# Designing a minibinder for a Holosalinivirus single-strand binding protein

A tryptophan sits on the β-strands of this target site, offering a broad aromatic ring among charged and polar neighbors. The target is a single-strand binding protein from Holosalinivirus, or possibly one domain of it, and its chain ends in an acidic tail studded with hydrophobic residues. Every structure and outcome here is predicted from modelled interfaces rather than measured.

Target sequence: MGSLNKAQIIGNLGEDPQLRQTGGGDSVCNMSVATNESYTRDDGTEVQNTEWHDVVAWGRLGEICTEYLSKGSSLYVEGKIVTNKYTDSDGIERYSTEIKAQEVTFLGGNDSGAPRGDGAPTSQSASAGGGGPDDGRKPGEDFEPDDELPF

Starting binder, a three-helix design: SLRRIKRNQARAERYLRRQQRAVRRAEGDPAARRRLLRRLVRAFDANLDRLVELEAEALDRDDEVYRYLGQAYRIQQQYYRYYKRELAAAQ

Predicted structure:
């Protein structure tokens, strides 16, 4: 019997895609995607819930995402859920969950270069809380000379 | 090998931690702090580039290495973004 590992989301980018390229020509694009749910209660009160998803797109898919998407862009993402554990140099265990994108469909907004007649322009940016986390800590405790990077 | 990758990353993280301390110790000297922040941001940027190189090599070939590198990347990217903001505010 097989298994299924698939996540599907439609949302908006909280910041511009973050592209890095290797010397060998491989590319990786990191994106933060907000999904919002809103509903109106019986008394007319509107409730909104926002969930943030880390999305990683490798290769040509990542390049295309970076080329066509920007902060606020609307997209559909389909991919594999990956959760990793990392123990840092201070012995602290950290967990992260991401969607490794297999398919991305651009749903409108900032669709540069694409011929799109309806739904493409939107004057409304998604209300994103910002990109990656900033824990506010300033780790490190030793003074160092002006040395070359170790590697 | 994963063992070598972890060892090299631990060394990089120790270096980065030491540079972070140097920035803190320069708080009373704005010019020195700016210089150290530029150095620190460049160091994080280089570490992120190295992690992505290794991650690309591991992609679809070694899931354990890929997962380690991806997580290390995300943590270091948090520090990178933080110190980029600090540098921008210091200029």

That tryptophan is target W58. Mutations are always in the binder, and each variant is built on, and compared with, the best design so far, called the current lead.

## The strands and the tip of the tail

What does Q71N do in helix 3?

Result: Computed performance is about the same, so the starting design stays. The shorter amide still touches target N84 and hydrogen-bonds to target S96, but no longer reaches target Y86. The pose shifts, and binder R11 and Y15 lose their contacts with the tail without evident cost.

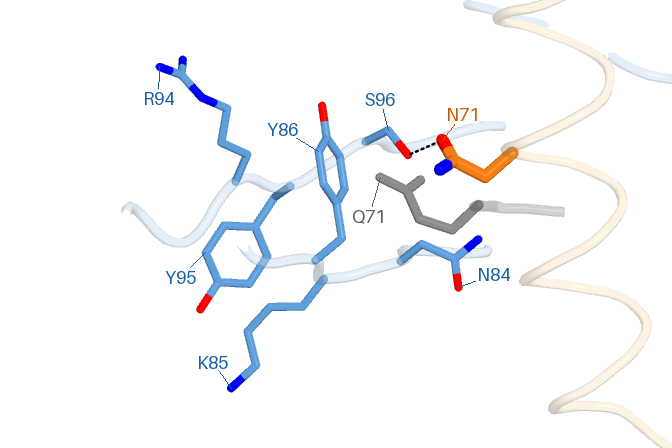
Q71N near target N84, Y86 and S96, with the old side chain gray, the new one orange and target residues blue. These views use one predicted model apiece and draw its polar contacts as dashes; a bond that most other predictions lack is treated as absent in the text.

How does A46H/R85A, in helices 2 and 3, compare?

Result: It far outperforms the starting design in silico and becomes the current lead. Binder A46 only grazes target L149, whereas histidine lies against both L149 and F151 in a shifted pose. Binder position 85 has no steady contact before or after. A ring meeting the hydrophobic tail is a plausible explanation, but neither mutation is tested alone.

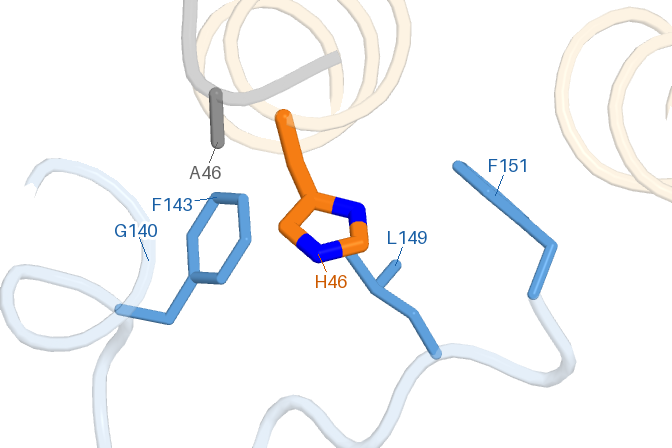
A46H with target F143, L149 and F151.

What happens when E55G in helix 2 accompanies Q71N?

Result: The pair is computed to be favorable, and both mutations carry forward. Glycine gives up most of the glutamate's contact with target W58, while binder N71 keeps contact with target N84 and Y86 but lacks the hydrogen bond to S96. The binder resettles, bringing its V52 against target D26. Q71N was neutral earlier, so removing bulk or charge beside W58 may be what helps, though that earlier test used a different background.

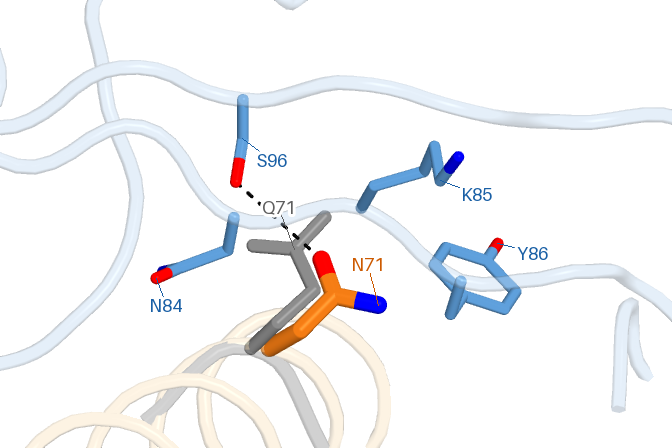
Q71N near target N84, Y86 and S96, with the old binder laid onto the new pose.

## The tail and the rim around target W58

How does Q20R/R24Y fare in helix 1?

Result: This variant underperforms the current lead in silico. In the lead, binder Q20 hydrogen-bonds to the backbone of target L149, and binder R24 to that of target D147. Neither replacement holds a steady contact as the pose shifts. Both can donate hydrogen bonds, so reach and geometry probably matter here.

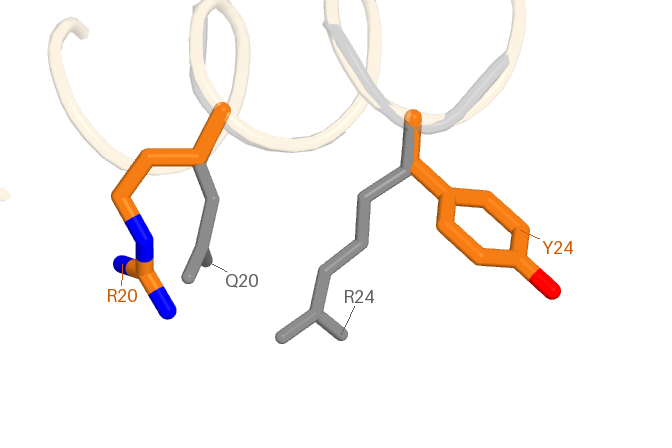
Q20R/R24Y with the old binder laid onto the new pose; no target residue is near enough to draw.

What about R24N/A56I, in helices 1 and 2?

Result: The combination is computed to be strongly unfavorable. Asparagine, short and neutral, loses the arginine's bond to target D147. Isoleucine touches target D26 and W58 just as alanine does, but the pose moves. Either the missing tail contact or crowding beside W58 could be responsible.

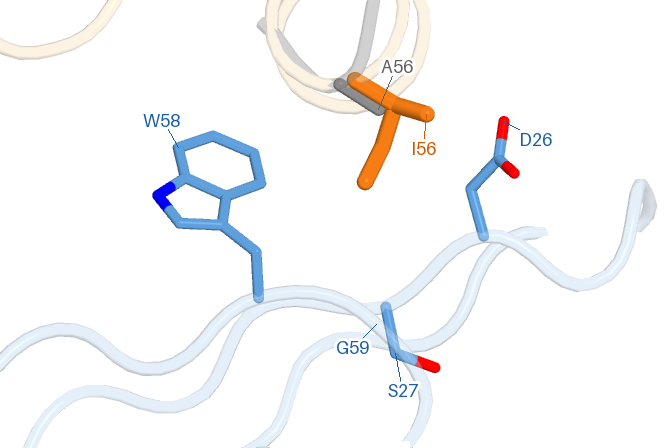
A56I near target D26 and W58, with the old binder laid onto the new pose.

What is the effect of R17F in helix 1?

Result: In silico, it underperforms by a wide margin. Binder R17 hydrogen-bonds to the backbone of target F151, the last residue of the chain. Phenylalanine cannot make that bond and finds no steady contact in the shifted pose. This single mutation suggests that a long, positive donor suits the end of the tail better than an aromatic ring does.

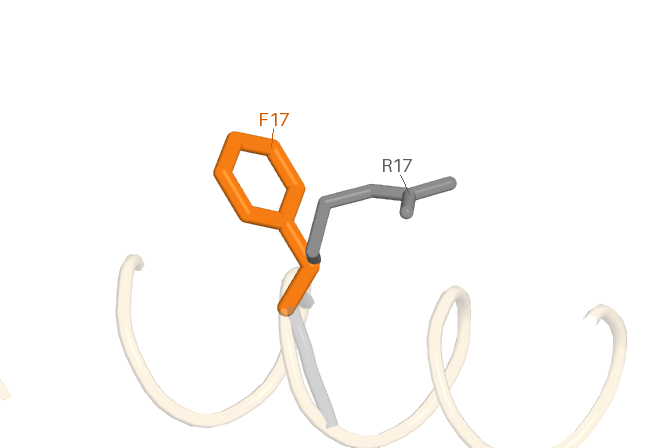
R17F with the old binder laid onto the new pose; no target residue is near enough to draw.

How does H46R/L59F, in helix 2 and the following loop, turn out?

Result: It is computed to be much less favorable than the current lead. Binder H46 has no steady contact in this lead, and arginine gains one with target F151. Phenylalanine keeps the leucine's contacts with target W58 and K100 and adds target S127, A128 and G129. The pose shifts, and the added contacts leave the decline unexplained.

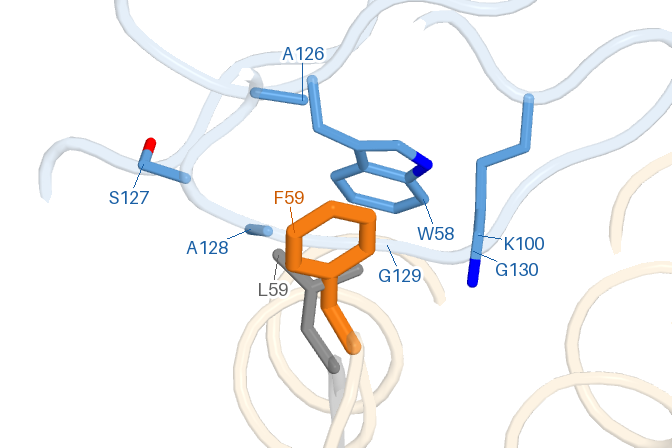
L59F with target W58, K100 and S127 to G129.

## Helices 2 and 3 across the strands and tail

What follows from N71F/R81H in helix 3?

Result: The pair is computed to be unfavorable. Phenylalanine retains contact with target N84 and Y86 and adds K85, in a shifted pose. Histidine loses the salt bridge from binder R81 to target E15 and only brushes target Q18. Being shorter and mostly neutral, it is a poor substitute in an ion pair, which may explain the decline.

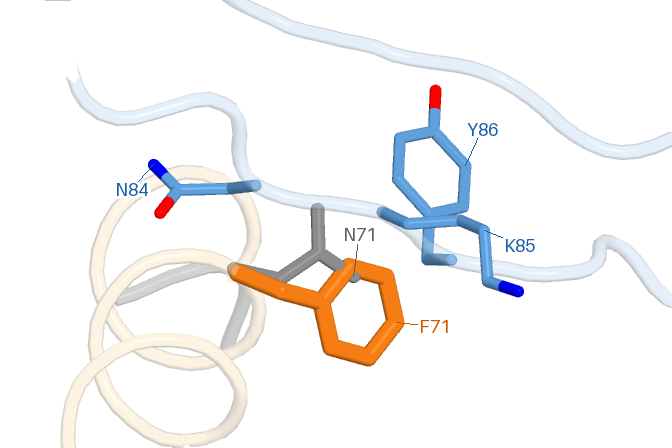
N71F near target N84, K85 and Y86, with the old binder laid onto the new pose.

How does helix 2 respond to D49Q/G55L?

Result: The variant falls far short of the current lead in silico. Glutamine trades the salt bridge with target R20 for hydrogen bonds to R20 and the backbone of target Q21. Leucine restores contact with target W58, but the pose shifts and binder D45 loses its backbone hydrogen bond to target R20. Lost charge pairing and renewed bulk at position 55 are both plausible causes.

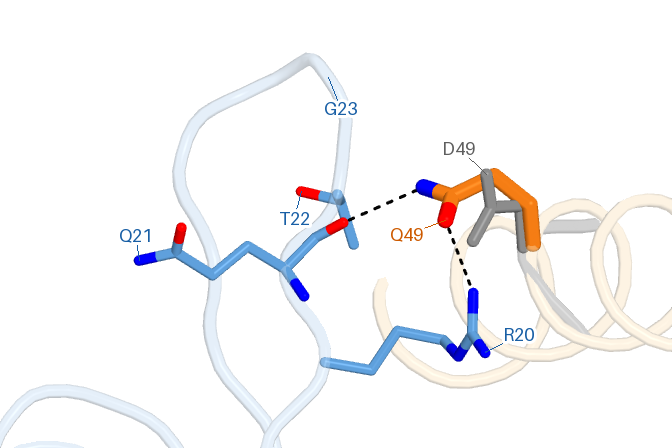
D49Q near target R20, Q21 and T22, with the old binder laid onto the new pose.

Where does R24H/Q78L, in helices 1 and 3, stand?

Result: It underperforms in silico. Histidine does not keep the bond to target D147, and leucine, although hydrophobic, loses the glutamine's contact with target F143. The pose shifts with neither replacement steadily engaged, so the cost could lie at either position.

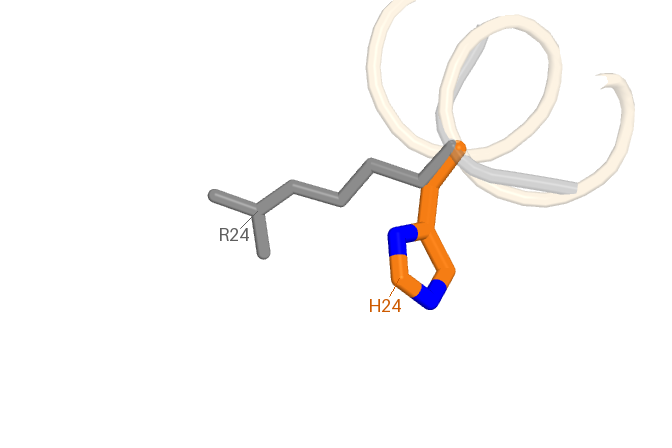
R24H with the old binder laid onto the new pose; no target residue is near enough to draw.

What does I75F/Y82V do in helix 3?

Result: The computed effect is strongly unfavorable. Binder I75 sits against target Y86, P150 and F151, linking a strand to the tail, while binder Y82 meets target F143 and P145. All these contacts vanish as the pose shifts. The replacements are both hydrophobic, which suggests that this patch also depends on shape.

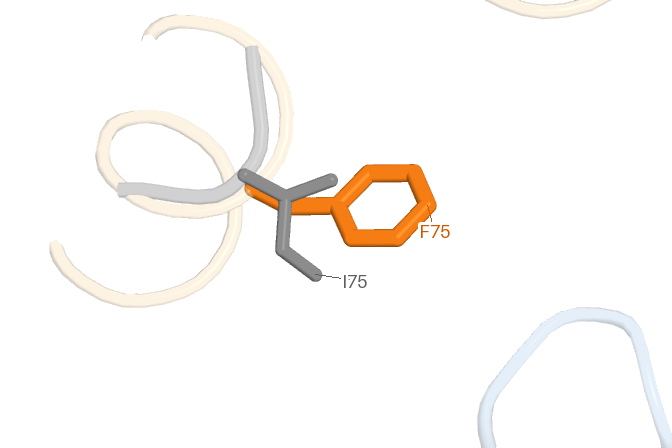
I75F with the old binder laid onto the new pose; no target residue is near enough to draw.

How does D49N/Y66R, in helices 2 and 3, perform?

Result: It underperforms heavily in silico and yields no reliable pose, so its contacts are unknown. In the lead, binder D49 pairs with target R20, and binder Y66 hydrogen-bonds to target W58 while resting against W58 and K100. Asparagine removes the negative charge, and arginine may put a positive one beside K100. Either could hurt.

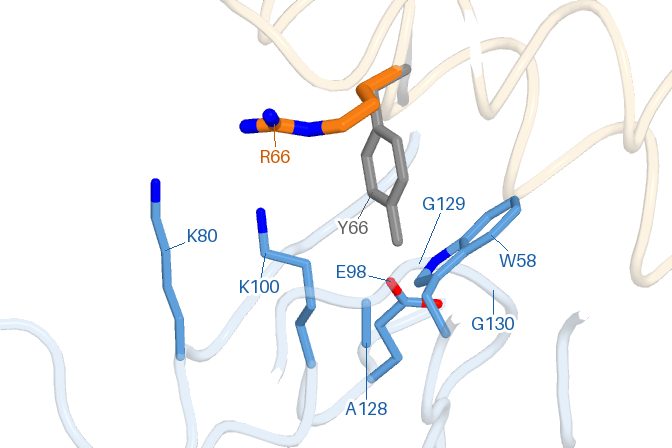
Y66R near target W58, E98 and K100, with the variant laid onto the earlier design's pose.

And L48Y/Y82W, in the same two helices?

Result: This pair is computed to be highly unfavorable, and its placement on the target is uncertain. The lead sets binder L48 against target R20 and binder Y82 against target F143 and P145. Both replacements are larger and might not fit, but there is no dependable structure to check.

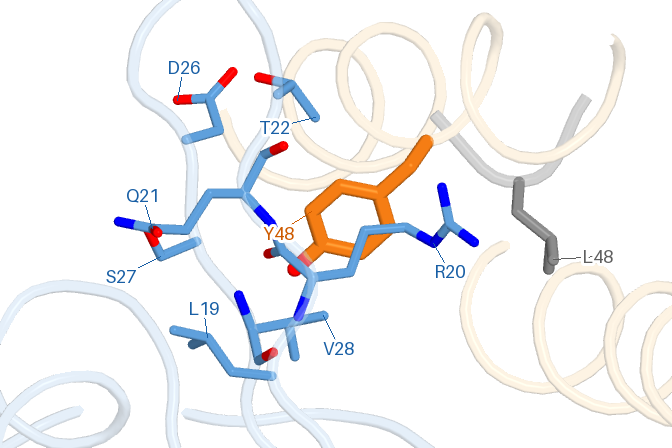
L48Y near target R20, T22 and V28, with the variant laid onto the earlier design's pose.

## The middle of the sheet and the flanking tail

What does Y73L change in helix 3?

Result: It performs about as well as the current lead in silico and is not kept. Tyrosine contacts target R20 and V28, whereas leucine contacts target W58. New tail contacts appear elsewhere, including binder F44 against target F151. The tyrosine's ring and hydroxyl seem dispensable.

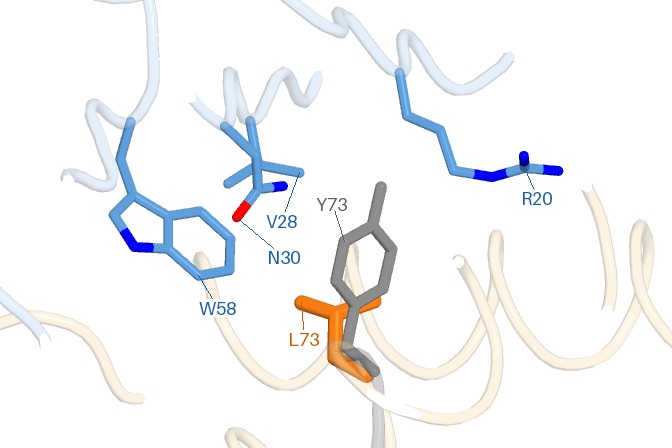
Y73L with target R20, V28 and W58.

What is the outcome of G70R in helix 3?

Result: The mutation is computed to be favorable and joins the current lead. Glycine makes only slight contact with target N84. Arginine lies against target V56 and E98, hydrogen-bonds to target N30 and forms a salt bridge with E98. With no other mutation involved, the likely explanation is that it fills open space and brings its charge to an acidic partner.

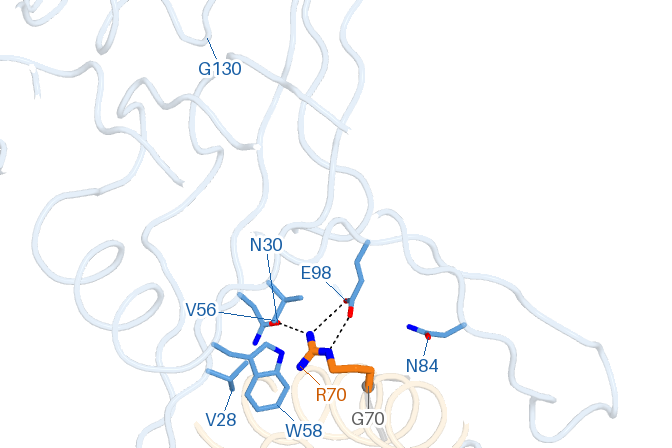
G70R with target N30, V56 and E98.

How does E13R, a charge reversal in helix 1, compare?

Result: The computed outcome is essentially unchanged, and the lead keeps E13. Arginine preserves contact with target F151 and adds L149, but forms no salt bridge. Position 13 appears indifferent to the sign of its charge.

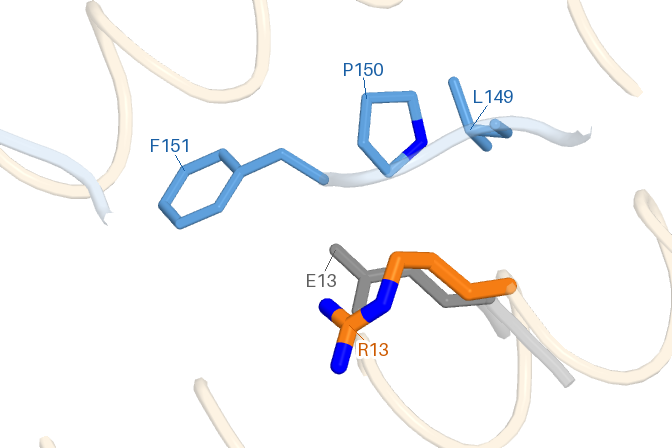
E13R with target L149, P150 and F151.

What comes of R24Y/Y66T, in helices 1 and 3?

Result: The variant greatly underperforms in silico, with no trustworthy pose. It replaces both the arginine that bonds to target D147 and the tyrosine that meets target W58 and K100. Threonine keeps a hydroxyl but is probably too short to stand in for tyrosine. The share due to each mutation is unknown.

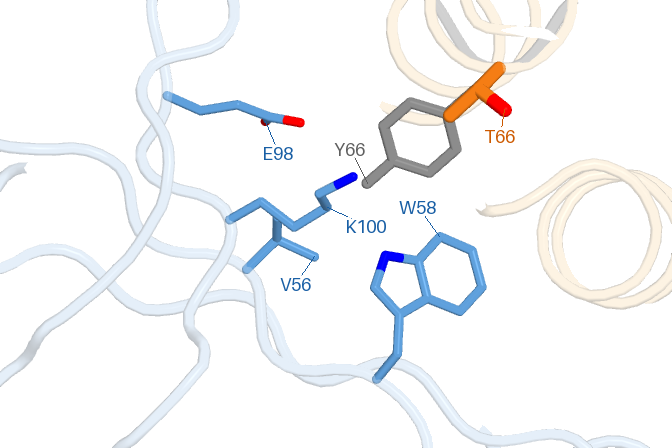
Y66T near target W58 and K100, with the variant laid onto the earlier design's pose.

How does Q19L/Q78D, in helices 1 and 3, fare?

Result: It roughly matches the current lead in silico and is not adopted. Binder position 19 has no steady contact either way. Aspartate loses the contact with target F143, while the pose shifts and binder R39 picks up F143. The glutamine's contact thus seems expendable, which points toward R24H as the likelier cost in R24H/Q78L.

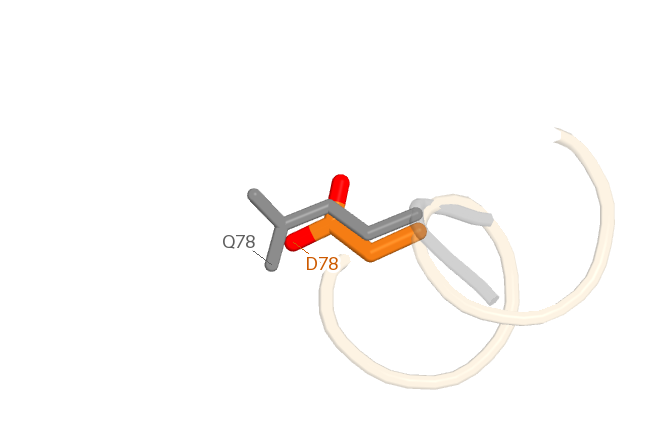
Q78D with the old binder laid onto the new pose; no target residue is near enough to draw.

## What this target wants from a binder

The best design carries A46H, E55G, G70R, Q71N and R85A. It far outperforms the starting design in silico, with a confidently predicted interface.

Final binder: SLRRIKRNQARAERYLRRQQRAVRRAEGDPAARRRLLRRLVRAFDHNLDRLVELGAEALDRDDEVYRYLRNAYRIQQQYYRYYKAELAAAQ

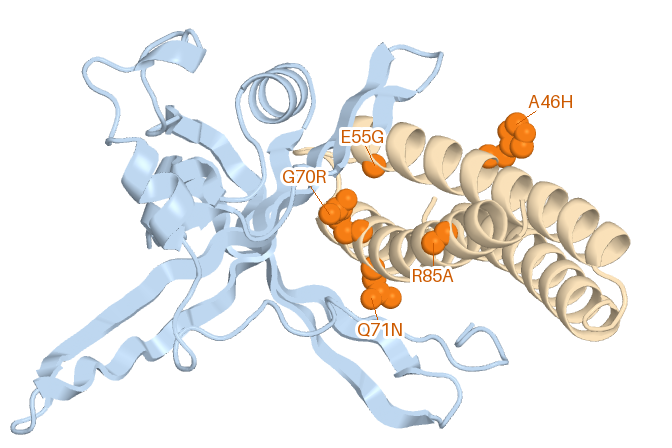
The final complex, with the target pale blue, the binder pale orange and side chains that differ from the start as orange spheres.

The predictions favor a binder that holds both the strands and the tail. The clearest evidence, from single mutations, supports arginine at binder position 70, reaching target N30 and E98, and at position 17, bonding to the backbone of target F151.

Other preferences rest on paired mutations and are less certain. Around target W58, the models favor binder Y66 and L59, with small residues at positions 55 and 56. They favor charge pairing of binder D49 with target R20, next to binder L48, and of binder R81 with target E15. Along the tail, they favor binder R24 as a donor to target D147, with binder I75 and Y82 against the phenylalanines and prolines. Binder H46 arrives with a large gain but makes no steady contact in the final model.

Binder positions 13, 19, 73 and 78 appear to tolerate change, and position 71 accepts either amide. The predictions argue against removing the arginines that hold the tail, neutralizing salt bridges, adding bulk beside target W58, or reshaping the hydrophobic side chains that meet the tail.